Mutating an antibody Fv against a Desulfofustis ankyrin repeat-containing protein

The target was an ankyrin repeat-containing protein from Desulfofustis, possibly a single domain of it: MSGTGKTRERIKAKAWMVLNRIRQVDIQKALDFTHDTQVTETLRGIRNNRAVLQYLLDAGCPADYLHLPEDMKQPTERTAQ

The starting Fv, numbered sequentially along each chain, was: VH: EVQLQESGPSLVKPSQTLSLTCSVTGDSITNRLWSWIRKFPGNKLEYMGYILFGGFTKYHPSLKSRISITRDTSKNQYYLQLNSVTTEDTATYYCARKAGEYWGQGTSVTVSS VL: DIVLTQSPATLSVTPGDSVSLSCRASQSVFASVHWYQQKSHESPRLLIKYASTRNSGIPSRFSGSGSGTDFTLSINSVETEDFGMYFCQQNFMILKTFGGGTKLEIK

Structure prediction before any mutation:
Amino acid sequence: MSGTGKTRERIKAKAWMVLNRIRQVDIQKALDFTHDTQVTETLRGIRNNRAVLQYLLDAGCPADYLHLPEDMKQPTERTAQ
Amino acid sequence: EVQLQESGPSLVKPSQTLSLTCSVTGDSITNRLWSWIRKFPGNKLEYMGYILFGGFTKYHPSLKSRISITRDTSKNQYYLQLNSVTTEDTATYYCARKAGEYWGQGTSVTVSS
Amino acid sequence: DIVLTQSPATLSVTPGDSVSLSCRASQSVFASVHWYQQKSHESPRLLIKYASTRNSGIPSRFSGSGSGTDFTLSINSVETEDFGMYFCQQNFMILKTFGGGTKLEIK
């Protein structure tokens, strides 16, 4: 993984999806995305698409698998940068 | 505010099909994950299955041959169908958003001849 | 299936007592455990999510702890409205499972 978090691939989240038979296209359809790039790039760590991350949280993916950006962390988990 | 409400028969005869409706207000059923959960006499809870965004469903293995969860997005409703019921299916049935973030009021179903 | 074992099955207490309810998972579910309360004639309500985070509107006397296989719901100074059933639920797998419940009743 690259060292900044902006490009950290979400390998554990992808593994969790496989365990639960959740395909990336299922997320694309549920979020009504025209293209799969928002889902694919979020899972590769290139983006932090909040709708994709929230969807995985709602489905039961552990939060620490998602490398959540600060604006999605619970207030007590946020740190001043 | 999200609200869920179950509706359907309170009495079903053995071997028949149990059909329940969950009506949702305050959110779209095409978002999130929407579940059916039941509570047996004796306070045992069982997660029966769900319908996920895009219409994907997943069922508890013990129910897989008998259960169907479907939806009608134009009515913002999702449904439980349980075939070939027995007295062991007597329970209170709940619809819920996600794993139980919000629950409906529950509907009591008795399977009896 | 991931099995959740709750203990004790029944806990009899006087209002004002502090109590702890146990939930043990048959395999690691990390921190992916939720706690629900169900009072007589009511639907379950979510108390604690992800082992330790109180849901919105839940009084501070409720707290949760644990990770891996061992989880605890604590109620500091039980109030009369707290009597009822308490269930843990694992949320690591999309097909959730519940514990058998602990009944909290007045002594």

All structures and effects on binding described here were computed rather than measured.

The first variant carried light-chain I94W, in CDR-L3. The starting Fv could not be placed reliably on the target, so Ile94 had no contacts to speak of. The resulting Fv was predicted to be a looser binder than the start. It had no settled pose either, leaving no structural explanation, and the start remained the current lead.

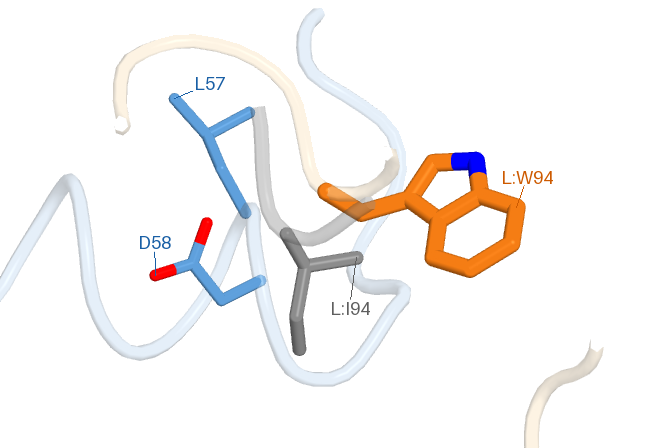
Light-chain I94W near target Leu57 and Asp58, with the earlier Fv laid onto the new pose, the old side chain in gray, the new in orange and target residues in blue. Only one of the repeated predictions is pictured each time, with dashes for its possible hydrogen bonds; a bond that most other predictions lack is treated as absent in the text.

Heavy-chain T30W, in CDR-H1, replaced a threonine that likewise had no assignable partner. The prediction marked it as probably a worse binder. The placement stayed uncertain, so the cause was unclear, and Thr30 was kept.

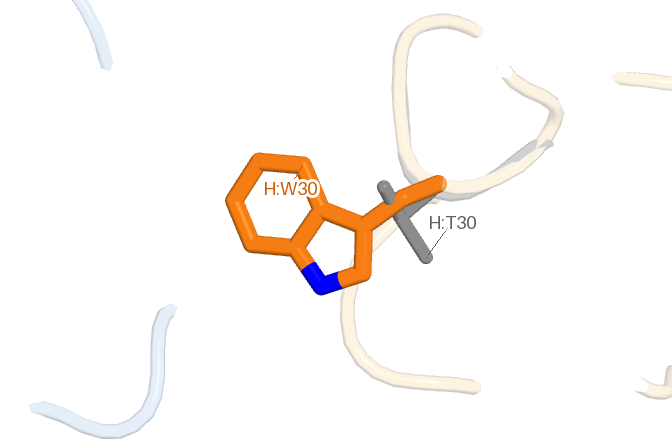
Heavy-chain T30W, with the earlier Fv laid onto the new pose and no target residue near enough to draw.

Heavy-chain L52F changed a CDR-H2 leucine, again without defined contacts. Predicted binding after this mutation was stronger, and the variant became the current lead. The Fv now had a credible pose, with Phe52 against target Tyr55 and Ala59. The ring probably helped to seat the loop on this helical surface in a way the leucine had not.

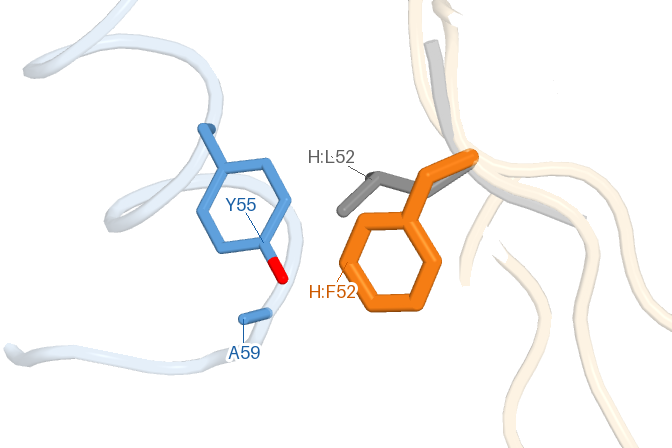
Heavy-chain L52F with target Tyr55 and Ala59, the earlier Fv laid onto the new pose.

Light-chain I94W was then tried on this background, where Ile94 made a backbone hydrogen bond to target Asn20 and lay against Asn20, Ile22 and Ala59. Compared with the current lead, it was predicted to reduce affinity sharply. The defined pose disappeared, and the mutation was dropped. Perhaps the interface, as it then stood, depended too much on the isoleucine's fit to accept a bulky indole.

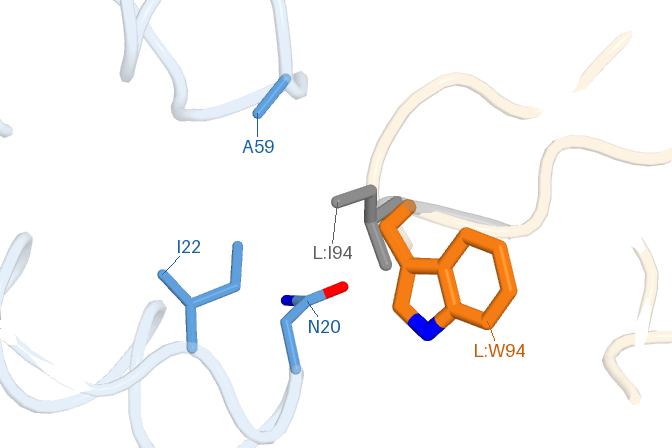
Light-chain I94W with target Asn20, Ile22 and Ala59.

The next variant combined heavy-chain F53E/K58S with light-chain I94W. In CDR-H2, Phe53 had rested on target Leu31 and Tyr55, and Lys58 had just grazed target Asn20, while light-chain Ile94 had the contacts described above. This Fv was expected to bind far less avidly than the current lead. No reliable pose emerged, and it was set aside. A carboxylate is a poor substitute for a ring on a greasy patch, but I94W alone had already unsettled this background, so neither heavy-chain mutation could be judged separately.

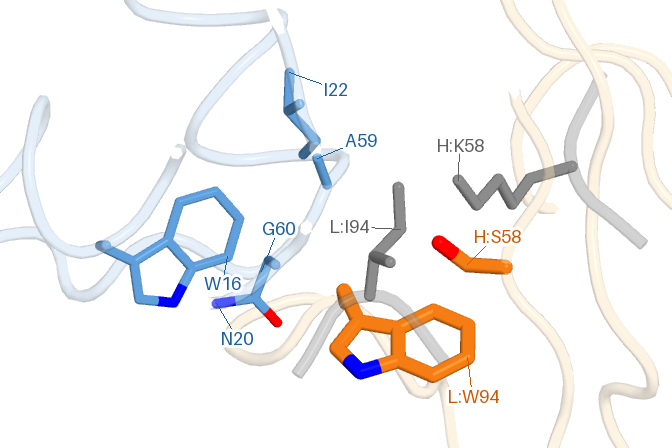
Light-chain I94W and heavy-chain K58S with target Trp16, Asn20, Ile22, Ala59 and Gly60.

Heavy-chain L33F/F56Y/K98V altered each heavy-chain CDR. Leu33 had leaned on target Asp58, Phe56 had covered target Ala30, and Lys98 had only brushed Asp58. The variant was modelled as a tighter binder than the current lead, and all three mutations were carried forward. Phe33 spread across target Tyr55, Asp58 and Ala59 and made a backbone hydrogen bond to Asp58. Tyr56 stayed on Ala30, and Val98 settled against Asp58. Heavy-chain Arg32 also came onto target Gln54 and Asp58, while Phe52 gave up Ala59. Fuller coverage of this helix plausibly explained the gain, although no single mutation could be credited.

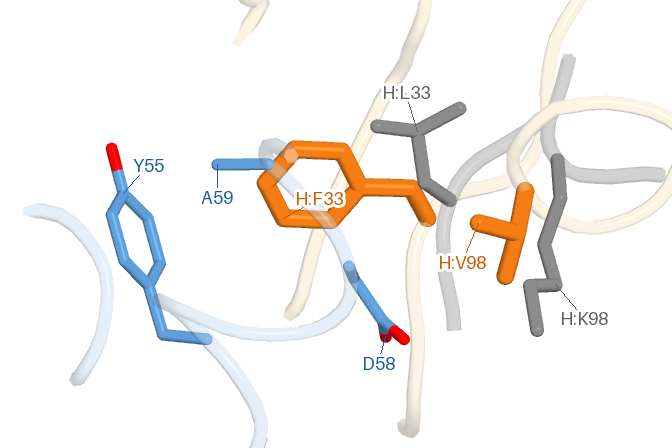
Heavy-chain L33F and K98V with target Tyr55, Asp58 and Ala59.

Heavy-chain Y50V was tested together with light-chain K49Y/S56N. Heavy-chain Tyr50 had made glancing contact with target Tyr55, and the light-chain framework residue Lys49 with target Gln74, whereas Ser56 in CDR-L2 had no consistent partner. The prediction pointed to a much worse binder. The Fv could no longer be placed with confidence, and none of the mutations was kept. Such marginal contacts did not explain the loss, though one of these residues may have supported the neighbouring loops.

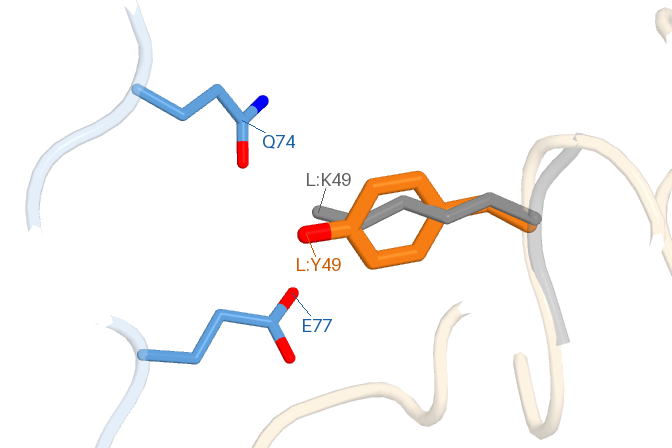
Light-chain K49Y with target Gln74 and Glu77, the variant laid onto the earlier design's pose.

Light-chain M93I changed a CDR-L3 methionine that lay against target Asn20. Computed binding afterwards was weaker, so Met93 stayed. Ile93 still touched Asn20, and the contacts gave no clear reason for the difference. A stiff, beta-branched side chain may simply have adapted less well than the flexible methionine.

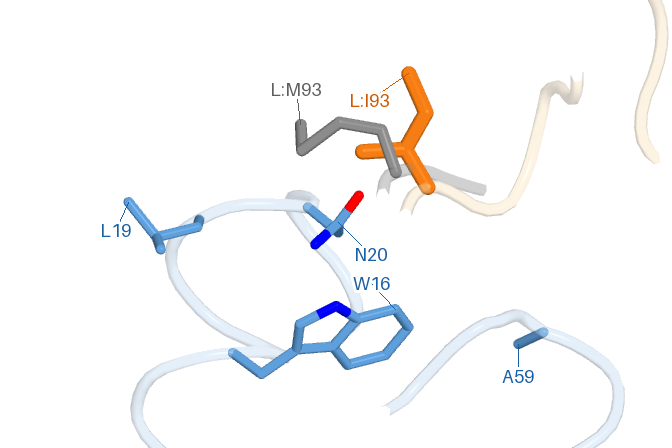
Light-chain M93I with target Trp16, Leu19, Asn20 and Ala59.

Light-chain K96R, further along that loop, replaced a lysine hydrogen-bonded to the backbone of target Ala59. It was predicted to leave affinity about the same, and the current lead was unchanged. Arg96 bonded to the backbone of target Asp58 instead. Either long, basic donor could apparently reach a carbonyl at the end of this helix.

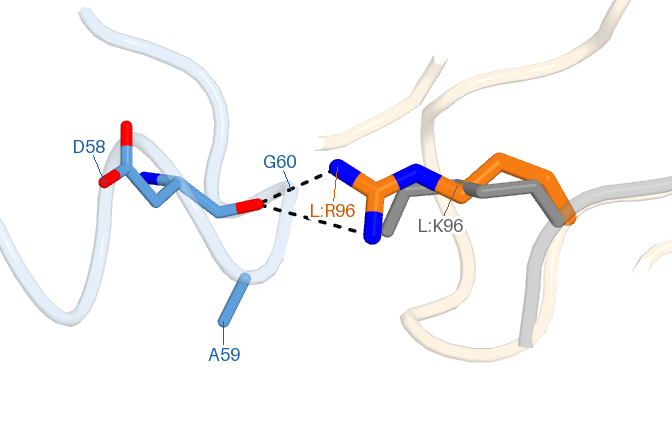
Light-chain K96R with target Asp58, Ala59 and Gly60.

Heavy-chain F52R removed a ring that by now sat on target Ala30, Leu31 and Tyr55. The variant was expected to bind far less avidly than the current lead and was discarded. Arg52 hydrogen-bonded to Tyr55 but kept none of the ring's packing. Heavy-chain Arg32 lost target Gln54 and Tyr56 lost Ala30, although heavy-chain Phe53 picked up Ala30 and light-chain Met93 reached target Leu19. The long, positively charged side chain probably fitted poorly here and disturbed its neighbours.

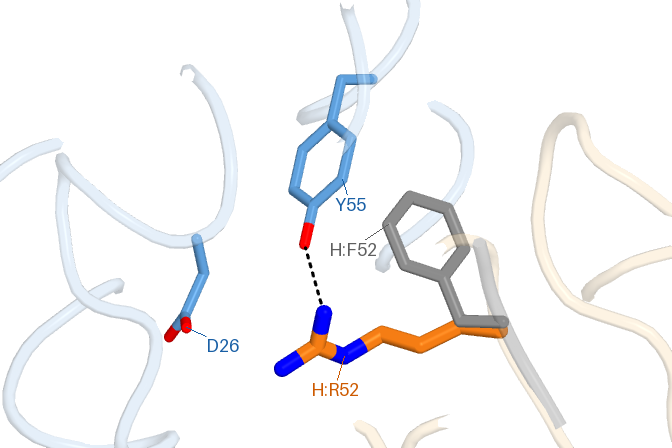
Heavy-chain F52R with target Asp26 and Tyr55, the earlier Fv laid onto the new pose.

Heavy-chain F33Y added a hydroxyl to the ring that covered target Tyr55, Asp58 and Ala59, at a residue whose backbone also bonded to Asp58. The result was predicted to be a looser binder, and Phe33 was retained. Tyr33 kept only its packing on Asp58. Heavy-chain Arg32 came away from target Gln54 and Val98 from Asp58, which new contacts of light-chain Phe30 with target Tyr65 and Met93 with Leu19 did not offset. The site probably had no room or partner for the hydroxyl.

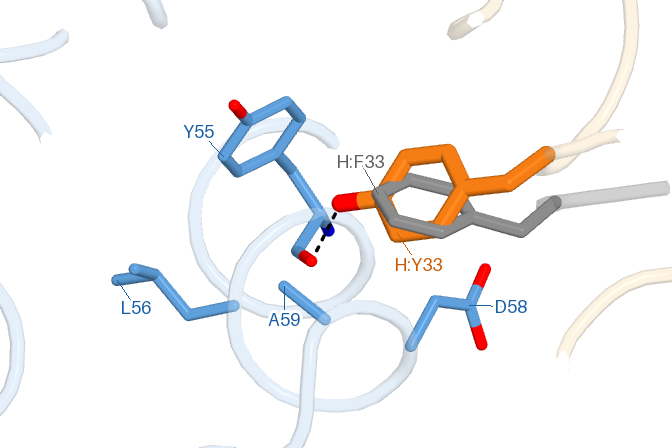
Heavy-chain F33Y with target Tyr55, Leu56, Asp58 and Ala59.

Light-chain I94W was next made on the current lead, where Ile94 touched target Asn20 and Ala59 and bonded through its backbone to Asn20. The prediction was for a better binder, and the variant became the current lead. Trp94 kept the hydrogen bond but showed no new packing, so its contacts did not account for the gain. Only heavy-chain L33F/F56Y/K98V separated this background from the one in which I94W had erased the pose. A more firmly anchored heavy chain may have let the Fv accommodate the indole.

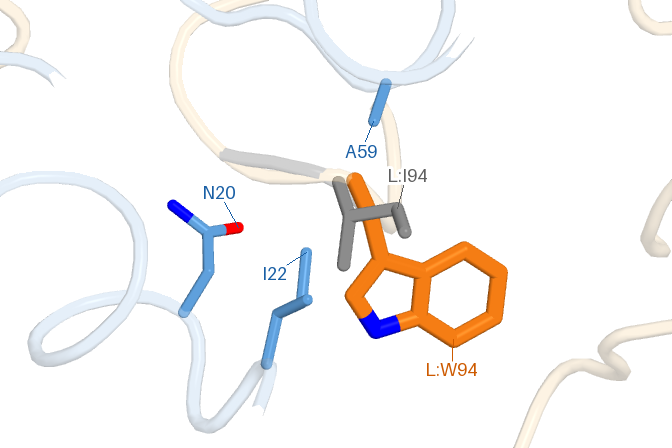
Light-chain I94W with target Asn20, Ile22 and Ala59.

Heavy-chain F52Y modified the ring lying on target Ala30, Leu31 and Tyr55. Predicted binding was weaker, and the mutation was not kept. Tyr52 touched the same residues, while heavy-chain Phe53 gained target Asp32 and Tyr56 gained target Asp26. The contacts did not explain the decline, though partly burying a hydroxyl without a bonding partner could have been costly.

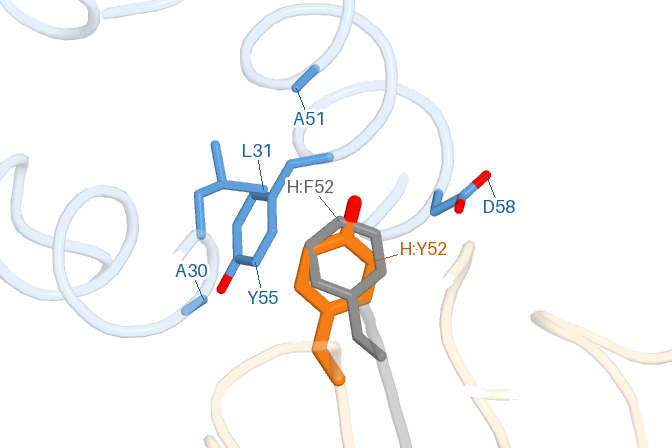
Heavy-chain F52Y with target Ala30, Leu31, Ala51, Tyr55 and Asp58.

Heavy-chain F52D put a short acid in place of the same ring on target Ala30, Leu31 and Tyr55. Compared with the current lead, it was predicted to enhance affinity, and it was carried forward. Asp52 both touched and hydrogen-bonded to Tyr55, and the adjacent Phe53 gained contacts with target Gln54, Tyr55 and Asp58. Arginine had also bonded to Tyr55, so a hydrogen bond alone was not enough. More likely, the compact aspartate accepted a bond from the phenol while leaving room for Phe53 to lie along the helix.

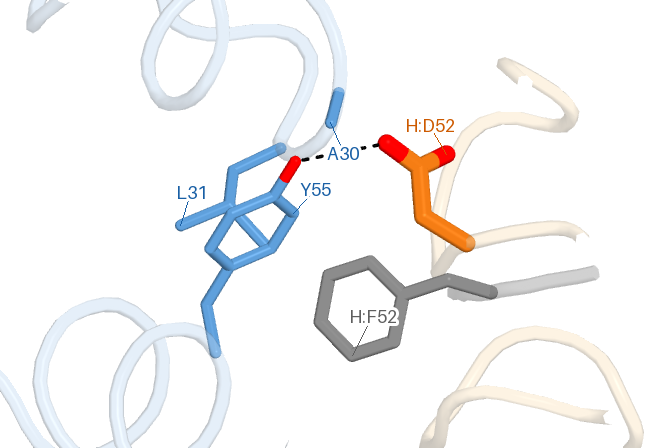
Heavy-chain F52D with target Ala30, Leu31 and Tyr55.

Light-chain F92T shortened a CDR-L3 residue that spanned target Trp16, Leu19, Pro62 and Tyr65 and made a backbone hydrogen bond to Trp16. This Fv was expected to bind less avidly than the current lead, so Phe92 stayed. Thr92 preserved the hydrogen bond but lost the packing, and light-chain Met93 left target Asn20. Light-chain Phe30 and Tyr50 reached target Tyr65 and Gln74, respectively, and heavy-chain Lys58 bonded to the Asn20 backbone. These gains apparently could not replace a ring filling a hydrophobic patch.

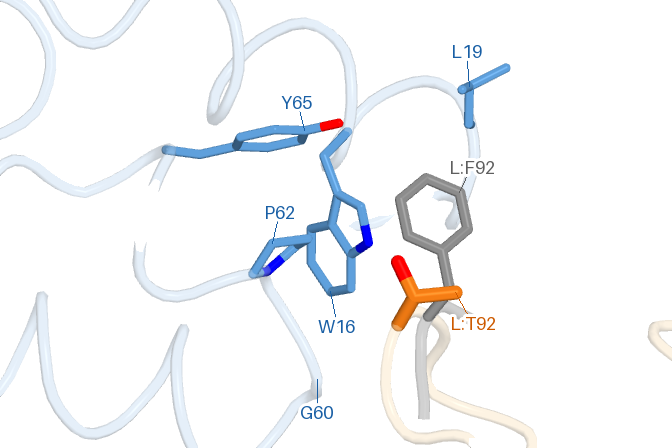
Light-chain F92T with target Trp16, Leu19, Gly60, Pro62 and Tyr65.

The best design overall carried heavy-chain L33F/L52D/F56Y/K98V and light-chain I94W. It had a well-defined pose and was predicted to bind far better than the start.

Its sequence was: VH: EVQLQESGPSLVKPSQTLSLTCSVTGDSITNRFWSWIRKFPGNKLEYMGYIDFGGYTKYHPSLKSRISITRDTSKNQYYLQLNSVTTEDTATYYCARVAGEYWGQGTSVTVSS VL: DIVLTQSPATLSVTPGDSVSLSCRASQSVFASVHWYQQKSHESPRLLIKYASTRNSGIPSRFSGSGSGTDFTLSINSVETEDFGMYFCQQNFMWLKTFGGGTKLEIK

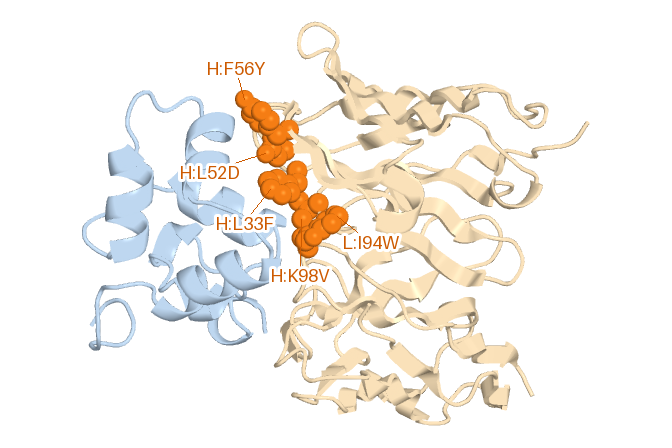
The whole final complex, with the target in pale blue, the Fv in pale orange and side chains that differ from the start as orange spheres.

The predictions favored a heavy chain that covered the target helix from Gln54 to Ala59. That meant phenylalanine at position 33, with Phe53 alongside, and a short hydrogen-bond acceptor, Asp52, facing target Tyr55. Arg32 formed a salt bridge with target Asp58 and Val98 packed against it, while Gly54 and Tyr56 held target Ala30. Heavy-chain Glu101 sat near the like-charged Asp58, a possible liability that went untested.

In the light chain, the predictions favored an aromatic ring at 92 for the patch formed by target Trp16, Leu19, Pro62 and Tyr65, methionine at 93, and lysine or arginine at 96 to reach the target backbone. Tryptophan at 94, beside target Asn20, helped only once the heavy-chain mutations at 33, 56 and 98 were present. The changes to avoid were tyrosine at heavy-chain 33 or 52, arginine at heavy-chain 52, and the beta-branched threonine and isoleucine at light-chain 92 and 93, respectively.